Biochemist: Which surface of the target does this nanobody cover?

Structural biologist: It lies along an exposed strand and the neighbouring helices and loops of coenzyme PQQ synthesis protein D (PqqD) from Microbacterium. All structures and binding effects here are computed predictions, not measurements.

Biochemist: The target sequence is: MGGDQSGPWRIADAVAWTTSGNEVVALELESPTSHPMTLQGTAAYVWEEIDANGPLSSAELITNVAAAYEVSEDAIRDDILALLDGLLAQHLIAH

The starting nanobody is: QVQLVESGGGSVQAGGSLRLSCAASGRTFGLLDMAWFRQAPGKERENVAVISSSGSYTYYAESVKGRFTISRDNAKNTVYLQMNSLKPEDTAVYYCAAERPGSMSDSGGIEFYYWGQGTQVTVSS

Folding the sequences together gives this model.
């Protein structure tokens, strides 16, 4: 479990993804146990931010999401950190 | 944390209109994709409409396309479902739902984590 100082994060090398509407569907291609993961809403926003502007630290991502959605960082910190931990555990992002 | 309270349900004749409202509490409303679901007696709950946090993306179930409109007012923390040209098959309990921030799912679908208590809509022929 990483804190605000974890990262910086990039999309992992062996990942395929597609975007449609408000979703990203991503698949890590090397693990025999991987399966597609669907990111929606703010999770899709985080993915696209890492793709477009990465590598980015957890702190930078929290700041960027809070600014884009006009909410406080405290309101979203735990959810974004949990998302990043999950993406790392699924081998979808790396540092 | 989000609490959702639906209102605006009631009885109407076929061909009529109703507008449902969903009041949300919580400072993160503007982050959240929101949806309406419905559940008719003896049926599984089904997605009726979805609206993105900004309002720029919407989705409608085929059975309601052209008749129902989802909208949101982020200043009032409220999402709406305008239901026109109502049919008896629209009779159901309608639920407002919200995502949680950072949603990731291995089921291949959209997940909504916060749910209201539901409001009954009855359309008589």
């Amino acid at each position: 479990m990483g804190g605000d100082q974890s990262g910086p994060w990039r999309i992992a090398d062996a990942v395929a993804w597609t975007t449609s509407g408000n979703e990203v569907v991503a698949l890590e291609l090397e693990s025999p146990t991987s399966h597609p993961m669907t990111l929606q809403g703010t999770a899709a926003y985080v993915w696209e931010e890492i793709d477009a502007n990465g590598p980015l630290s957890s702190a930078e991502l929290i700041t960027n999401v809070a600014a884009a959605y006009e909410v406080s960082e405290d309101a979203i910190r735990d959810d974004i950190l949990a998302l990043l931990d999950g993406l790392l555990a699924q081998h979808l992002i790396a540092h | 944390q989000v609490q959702l309270v639906e209102s605006g349900g009631g009885s109407v004749q076929a061909g009529g209109s109703l507008r449902l409202s969903c009041a949300a509490s919580g400072r993160t409303f503007g982050l959240l994709d929101m949806a309406w679901f419905r559940q008719a007696p003896g049926k599984e709950r089904e997605n009726v409409a979805v609206i993105s946090s900004s309002g720029s993306y919407t989705y409608y179930a085929e059975s309601v396309k052209g008749r129902f409109t989802i909208s949101r007012d982020n200043a009032k923390n409220t999402v709406y479902l305008q239901m026109n040209s109502l049919k008896p098959e629209d009779t159901a309990v309608y639920y407002c739902a919200a995502e949680r921030p950072g949603s990731m799912s291995d089921s291949g679908g959209i997940e909504f984590y916060y749910w209201g208590q539901g409001t009954q809509v009855t359309v008589s022929s």

Numbering runs sequentially along each chain, without an antibody scheme. Each step alters the template, the best design so far. What does R100->A do in the binder's CDR3?

Structural biologist: R100 forms a salt bridge with target D79. The substitution is predicted to diminish binding, and no reliable pose emerges. Losing that charge pair is the likely cause.

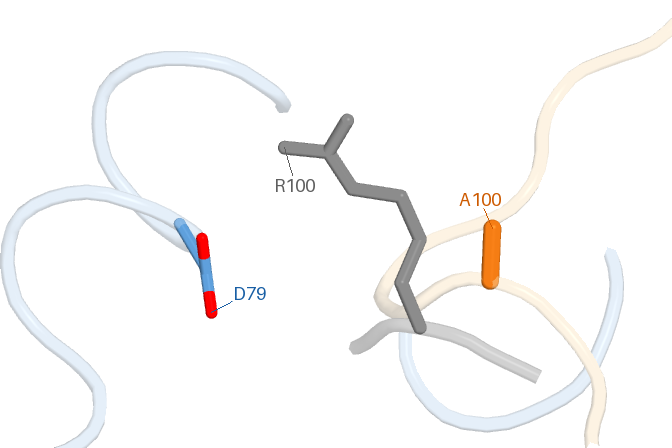
R100->A near target D79, with the old side chain gray, the new one orange and target residues blue. Throughout, dashed lines are the polar contacts of just the one model drawn; the text counts only contacts that most of the models share.

Biochemist: And D33->L, in CDR1?

Structural biologist: D33 hydrogen-bonds to target N22. With leucine, predicted affinity is lower. The binder's placement is uncertain, but a hydrocarbon side chain cannot keep that bond, which probably matters.

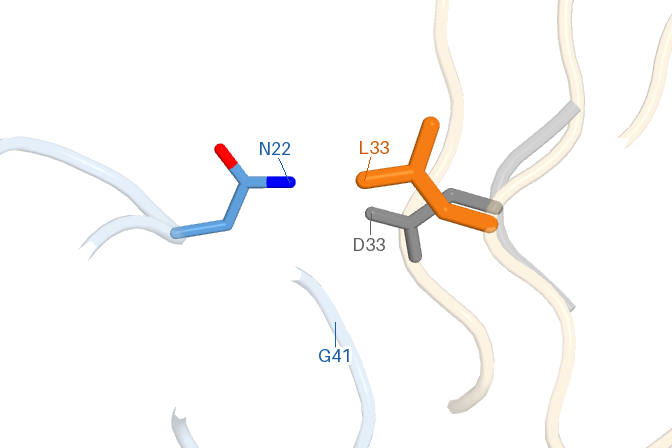
D33->L beside target N22 and G41.

Biochemist: What about L31->F, in the same loop?

Structural biologist: L31 rests against target T42, Y69, V71 and I76. Predicted binding is about the same, so leucine stays. Phenylalanine keeps T42, Y69 and I76 but loses V71, suggesting that the ring finds nothing extra to grip.

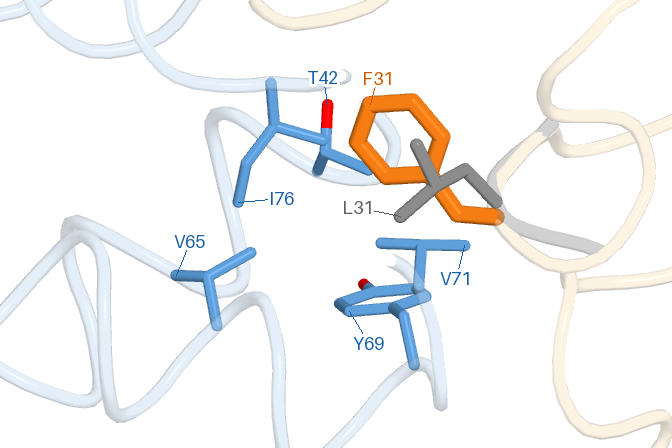
L31->F among target T42, Y69, V71 and I76.

Biochemist: How does S52->W fare in CDR2?

Structural biologist: S52 only grazes target N22. Tryptophan leaves predicted affinity essentially unchanged. It lies against target G21 and N22, but covering this small, polar stretch apparently earns little.

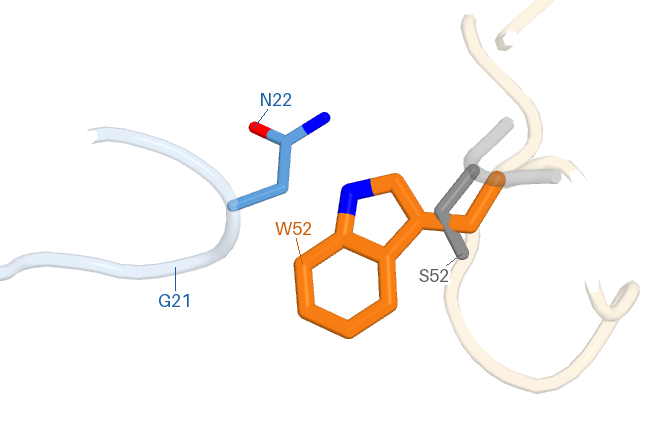
S52->W beside target G21 and N22.

Biochemist: Back in CDR1, what happens with G30->I?

Structural biologist: G30 has marginal contact with target Y69. This variant is less likely to bind, by the model, and has no dependable pose. A bulky, branched residue may crowd the site or restrict the loop's backbone.

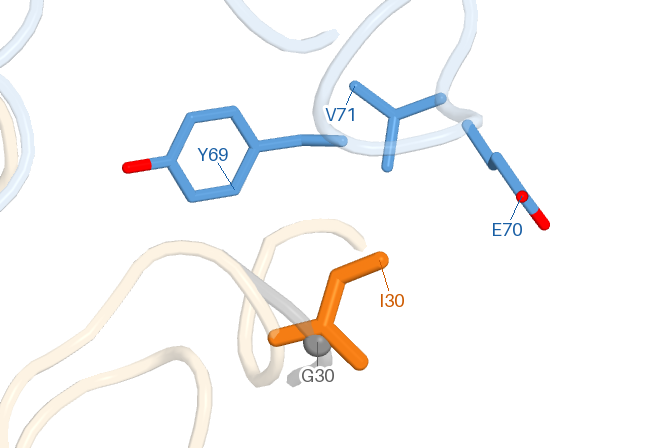
G30->I near target Y69, E70 and V71.

Biochemist: And G30->S?

Structural biologist: Starting from that same light touch on Y69, predicted binding holds level. Serine adds a hydrogen bond to the backbone of target Y69. It seems small enough to fit, though the bond may merely replace one to water. The template keeps glycine.

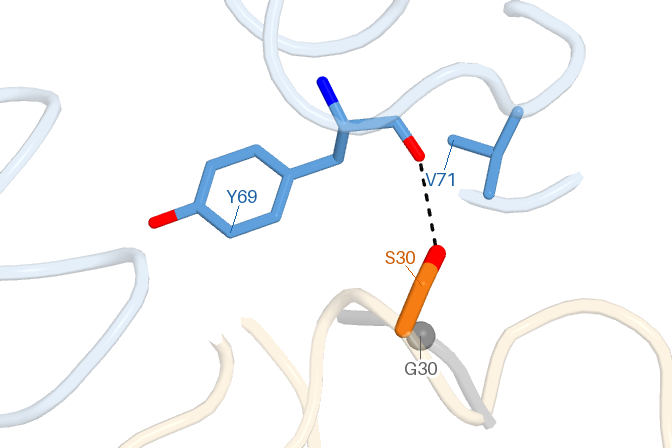
G30->S near target Y69 and V71.

Biochemist: What does S52->V give?

Structural biologist: The serine sits just within reach of target N22, and valine makes no appreciable difference to predicted affinity. It brushes N22 just as lightly, so the interface probably changes little.

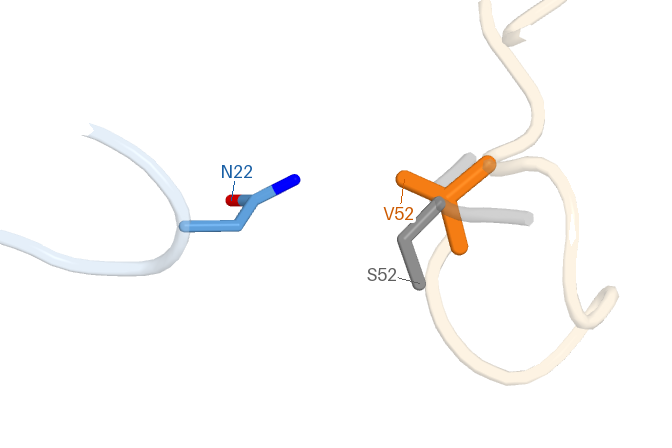
S52->V beside target N22.

Biochemist: In CDR3, what about P101->R?

Structural biologist: P101 lies against target D79. The variant is predicted to bind far more weakly, and cannot be placed with confidence. Although arginine could in principle pair with aspartate, its long, charged side chain may not fit here.

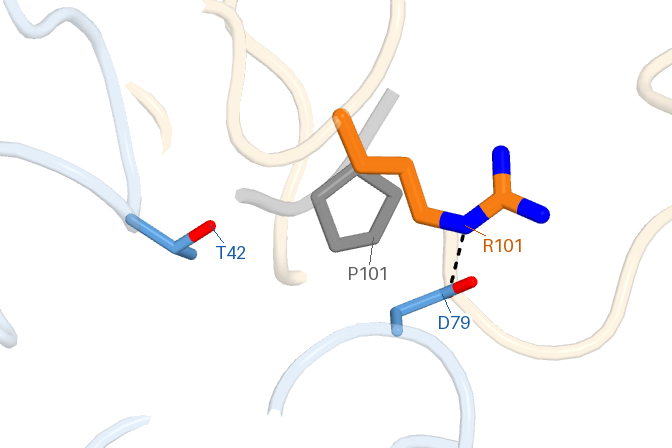
P101->R near target T42 and D79.

Biochemist: And the opposite charge, P101->D?

Structural biologist: This replaces the same proline contact with D79, and predicted affinity is again far lower, with no trustworthy pose. Repulsion from D79 could contribute, but since both charges fare badly, I suspect that burying a charge here is costly.

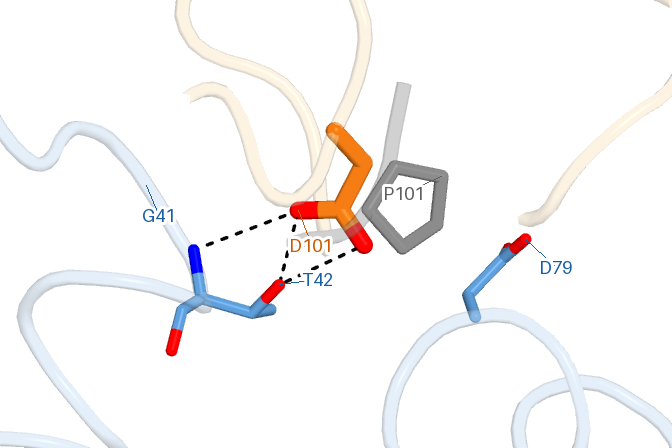
P101->D near target G41, T42 and D79.

Biochemist: Further along CDR3, how does S105->G do?

Structural biologist: S105 makes a backbone-to-backbone hydrogen bond with target T38. Glycine is predicted to diminish binding, and the complex's arrangement is uncertain. It could make the same bond, but its flexibility may raise the cost of holding the loop against the strand.

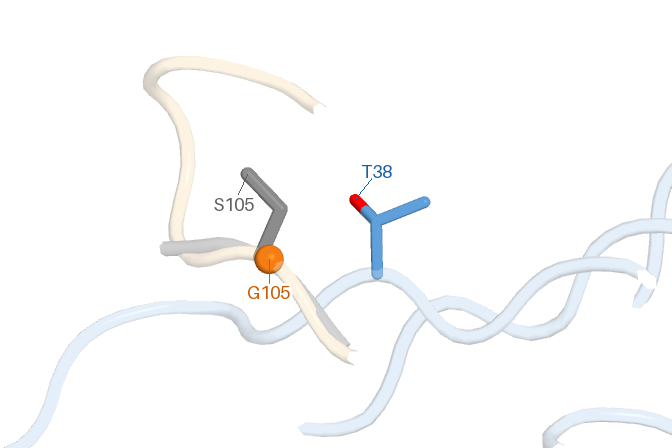
S105->G beside target T38.

Biochemist: What comes of D33->Y?

Structural biologist: It removes the aspartate that bonds to target N22. By the model, the nanobody is less likely to bind, and no convincing pose appears. Taken with leucine, this suggests that the position suits a short, polar hydrogen-bond acceptor.

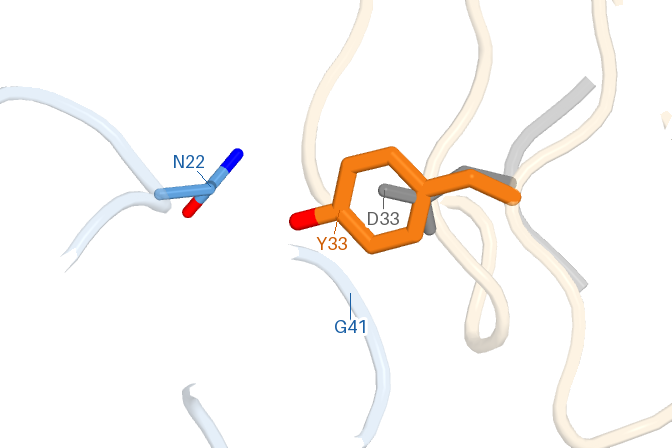
D33->Y beside target N22 and G41.

Biochemist: And the step with L31->A?

Structural biologist: The leucine contacts target T42, Y69, V71 and I76. Alanine is predicted to boost binding greatly, and this design becomes the template. A31 keeps Y69 and V71, while binder P101 now reaches target I76. Trimming the side chain may let CDR3 settle against the helix, which neither leucine nor phenylalanine would leave room for.

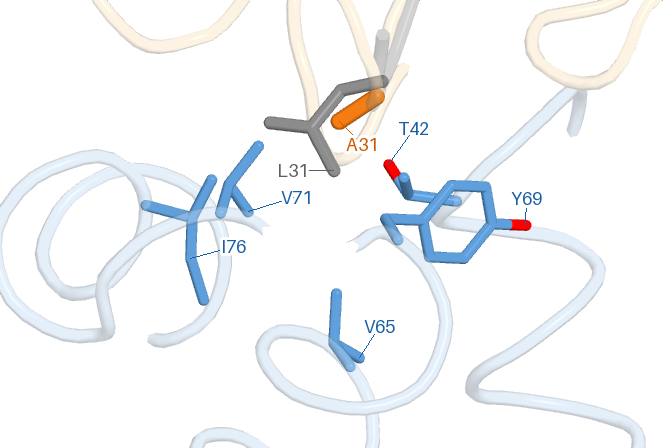
L31->A among target T42, Y69, V71 and I76.

Biochemist: With A31 in place, what does S52->G do?

Structural biologist: S52 still only skims target N22, yet the variant is predicted to bind more weakly. Glycine skims N22 too, and binder Y57 gains contact with it. However, binder S103 loses its packing against target Q40, and binder D106 loses its hydrogen bond and packing with target H35. Unlike valine or tryptophan on the earlier template, glycine may loosen CDR2 and shift how the binder sits.

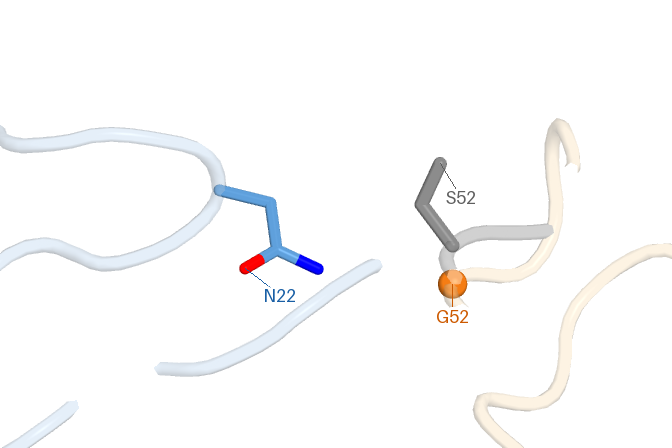
S52->G beside target N22.

Biochemist: What about M104->F, in CDR3?

Structural biologist: M104 nestles among target M37, L39, L83, G86 and L87, a hydrophobic patch between strand and helix. Predicted affinity is lower with phenylalanine. It touches the same residues, so the contacts don't explain the result. Perhaps flexible methionine fits better than a rigid ring.

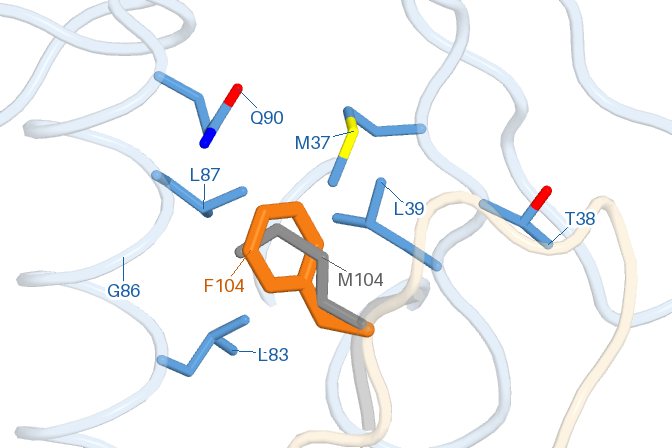
M104->F among target M37, L39, L83, G86 and L87.

Biochemist: And E111->Y, later in that loop?

Structural biologist: E111 hydrogen-bonds through its backbone to target Q40. Tyrosine makes binding less likely, by the model. The bond disappears and only a faint contact with Q40 remains, possibly because the ring displaces the backbone.

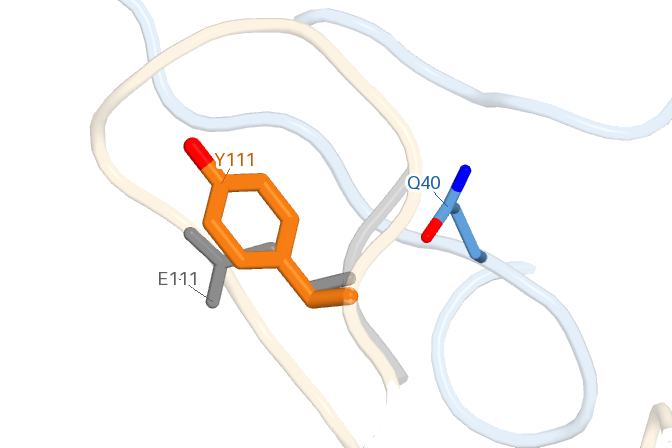
E111->Y beside target Q40.

Biochemist: How does P101->I turn out?

Structural biologist: In this template, P101 touches target I76 and D79. The isoleucine variant is predicted to bind more tightly and becomes the template, retaining A31. I101 keeps those contacts and adds target T42 and I80. Binder A31 loses target V71, and binder E99 loses a hydrogen bond to target Q40. Filling the space with an uncharged, hydrophobic side chain apparently outweighs those losses.

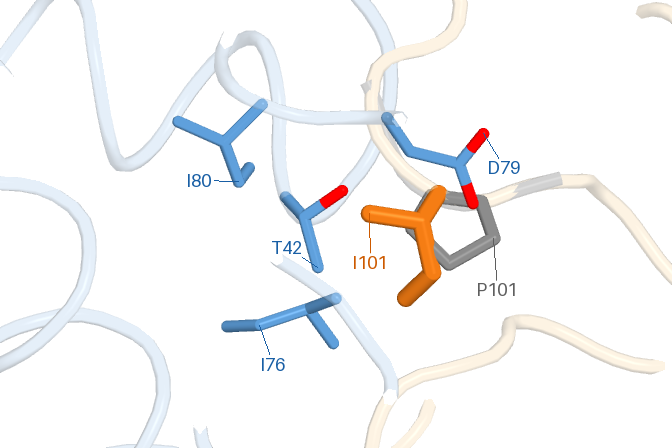
P101->I among target T42, I76, D79 and I80.

Biochemist: What does I110->P do in CDR3?

Structural biologist: I110 now makes only glancing contact with target E23 and Q40. Predicted affinity is about the same, and the template stands. Proline touches both just as lightly, so this side chain probably contributes little.

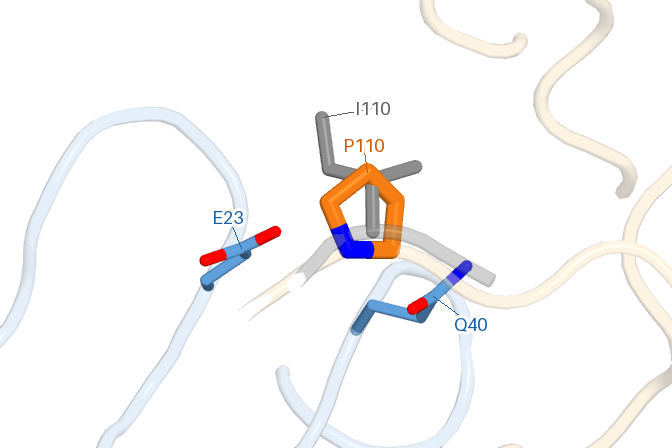
I110->P near target E23 and Q40.

Biochemist: And S103->G?

Structural biologist: S103 leans on target Q40, and their backbones share a hydrogen bond. Binding is predicted to stay much as it is, so serine remains. Glycine loses the packing but keeps the bond, while binder I110 gains packing against target E23. The backbone seems to be what counts here.

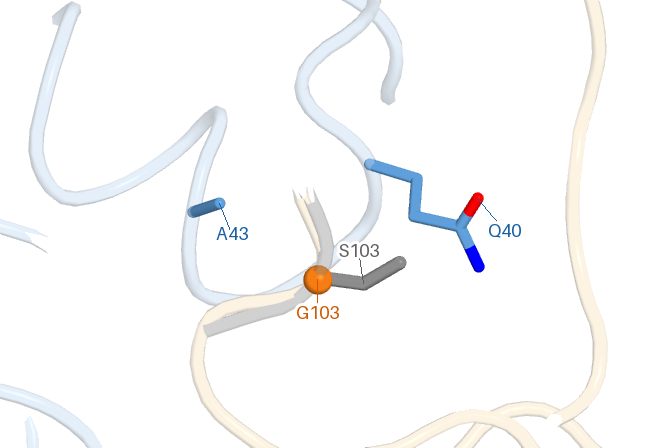
S103->G near target Q40 and A43.

Biochemist: What happens with S105->P?

Structural biologist: S105 pairs its backbone with that of target T38. Proline is predicted to diminish binding sharply. It contacts target Q40 instead, the T38 bond is gone, and binder D106 loses target M37. Proline has no amide hydrogen and constrains the backbone, so it probably breaks a strand pairing that glycine may only loosen.

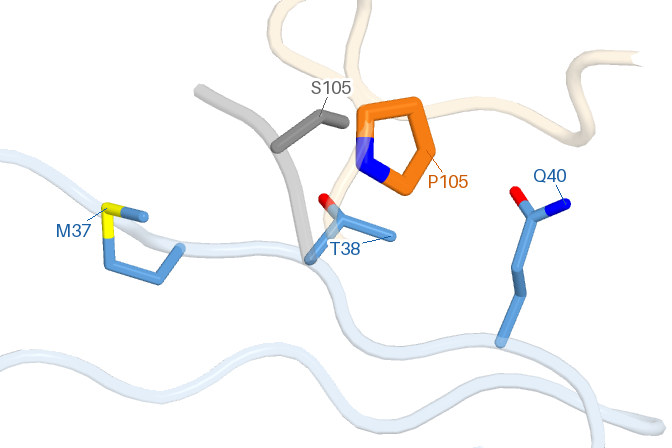
S105->P near target M37, T38 and Q40.

Biochemist: Which design comes out best overall?

Structural biologist: The one carrying L31->A/P101->I. Its predicted affinity is far higher than that of the starting nanobody, and its interface is modelled with confidence.

Its sequence is: QVQLVESGGGSVQAGGSLRLSCAASGRTFGALDMAWFRQAPGKERENVAVISSSGSYTYYAESVKGRFTISRDNAKNTVYLQMNSLKPEDTAVYYCAAERIGSMSDSGGIEFYYWGQGTQVTVSS

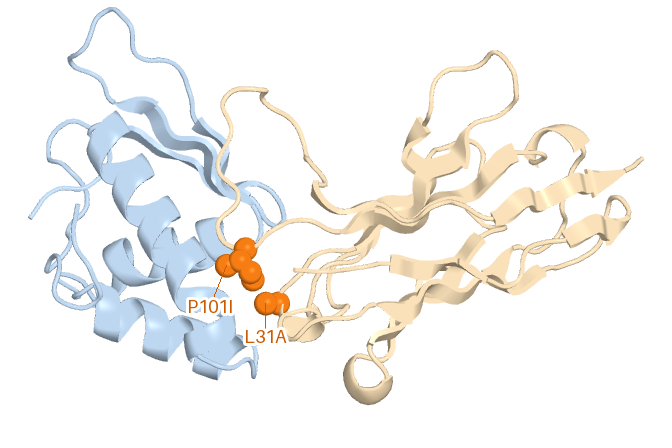
The whole final complex, with the target pale blue, the binder pale orange and the side chains of L31->A/P101->I as orange spheres.

Biochemist: So what does this target want from a binder?

Structural biologist: The predictions favor an interface carried mainly by CDR3. The backbones of binder S103 and S105 pair with target Q40 and T38, while those of G102 and E111 bond to target T42 and Q40. Around them, the binder does best with isoleucine at 101 against the helices, methionine at 104 in the hydrophobic patch, and arginine at 100 opposite target D79. In CDR1, they favor a small alanine at 31 beside target Y69, and aspartate at 33 for target N22.

They disfavor either charge at binder position 101, glycine or proline at 105, alanine at 100, glycine at 52, bulky replacements at 30 and 33, and the aromatic rings tried at 104 and 111. Extra contacts from positions 30 and 52 bring no predicted gain. The model rewards a close hydrophobic fit in the centre, with the backbone pairing kept intact.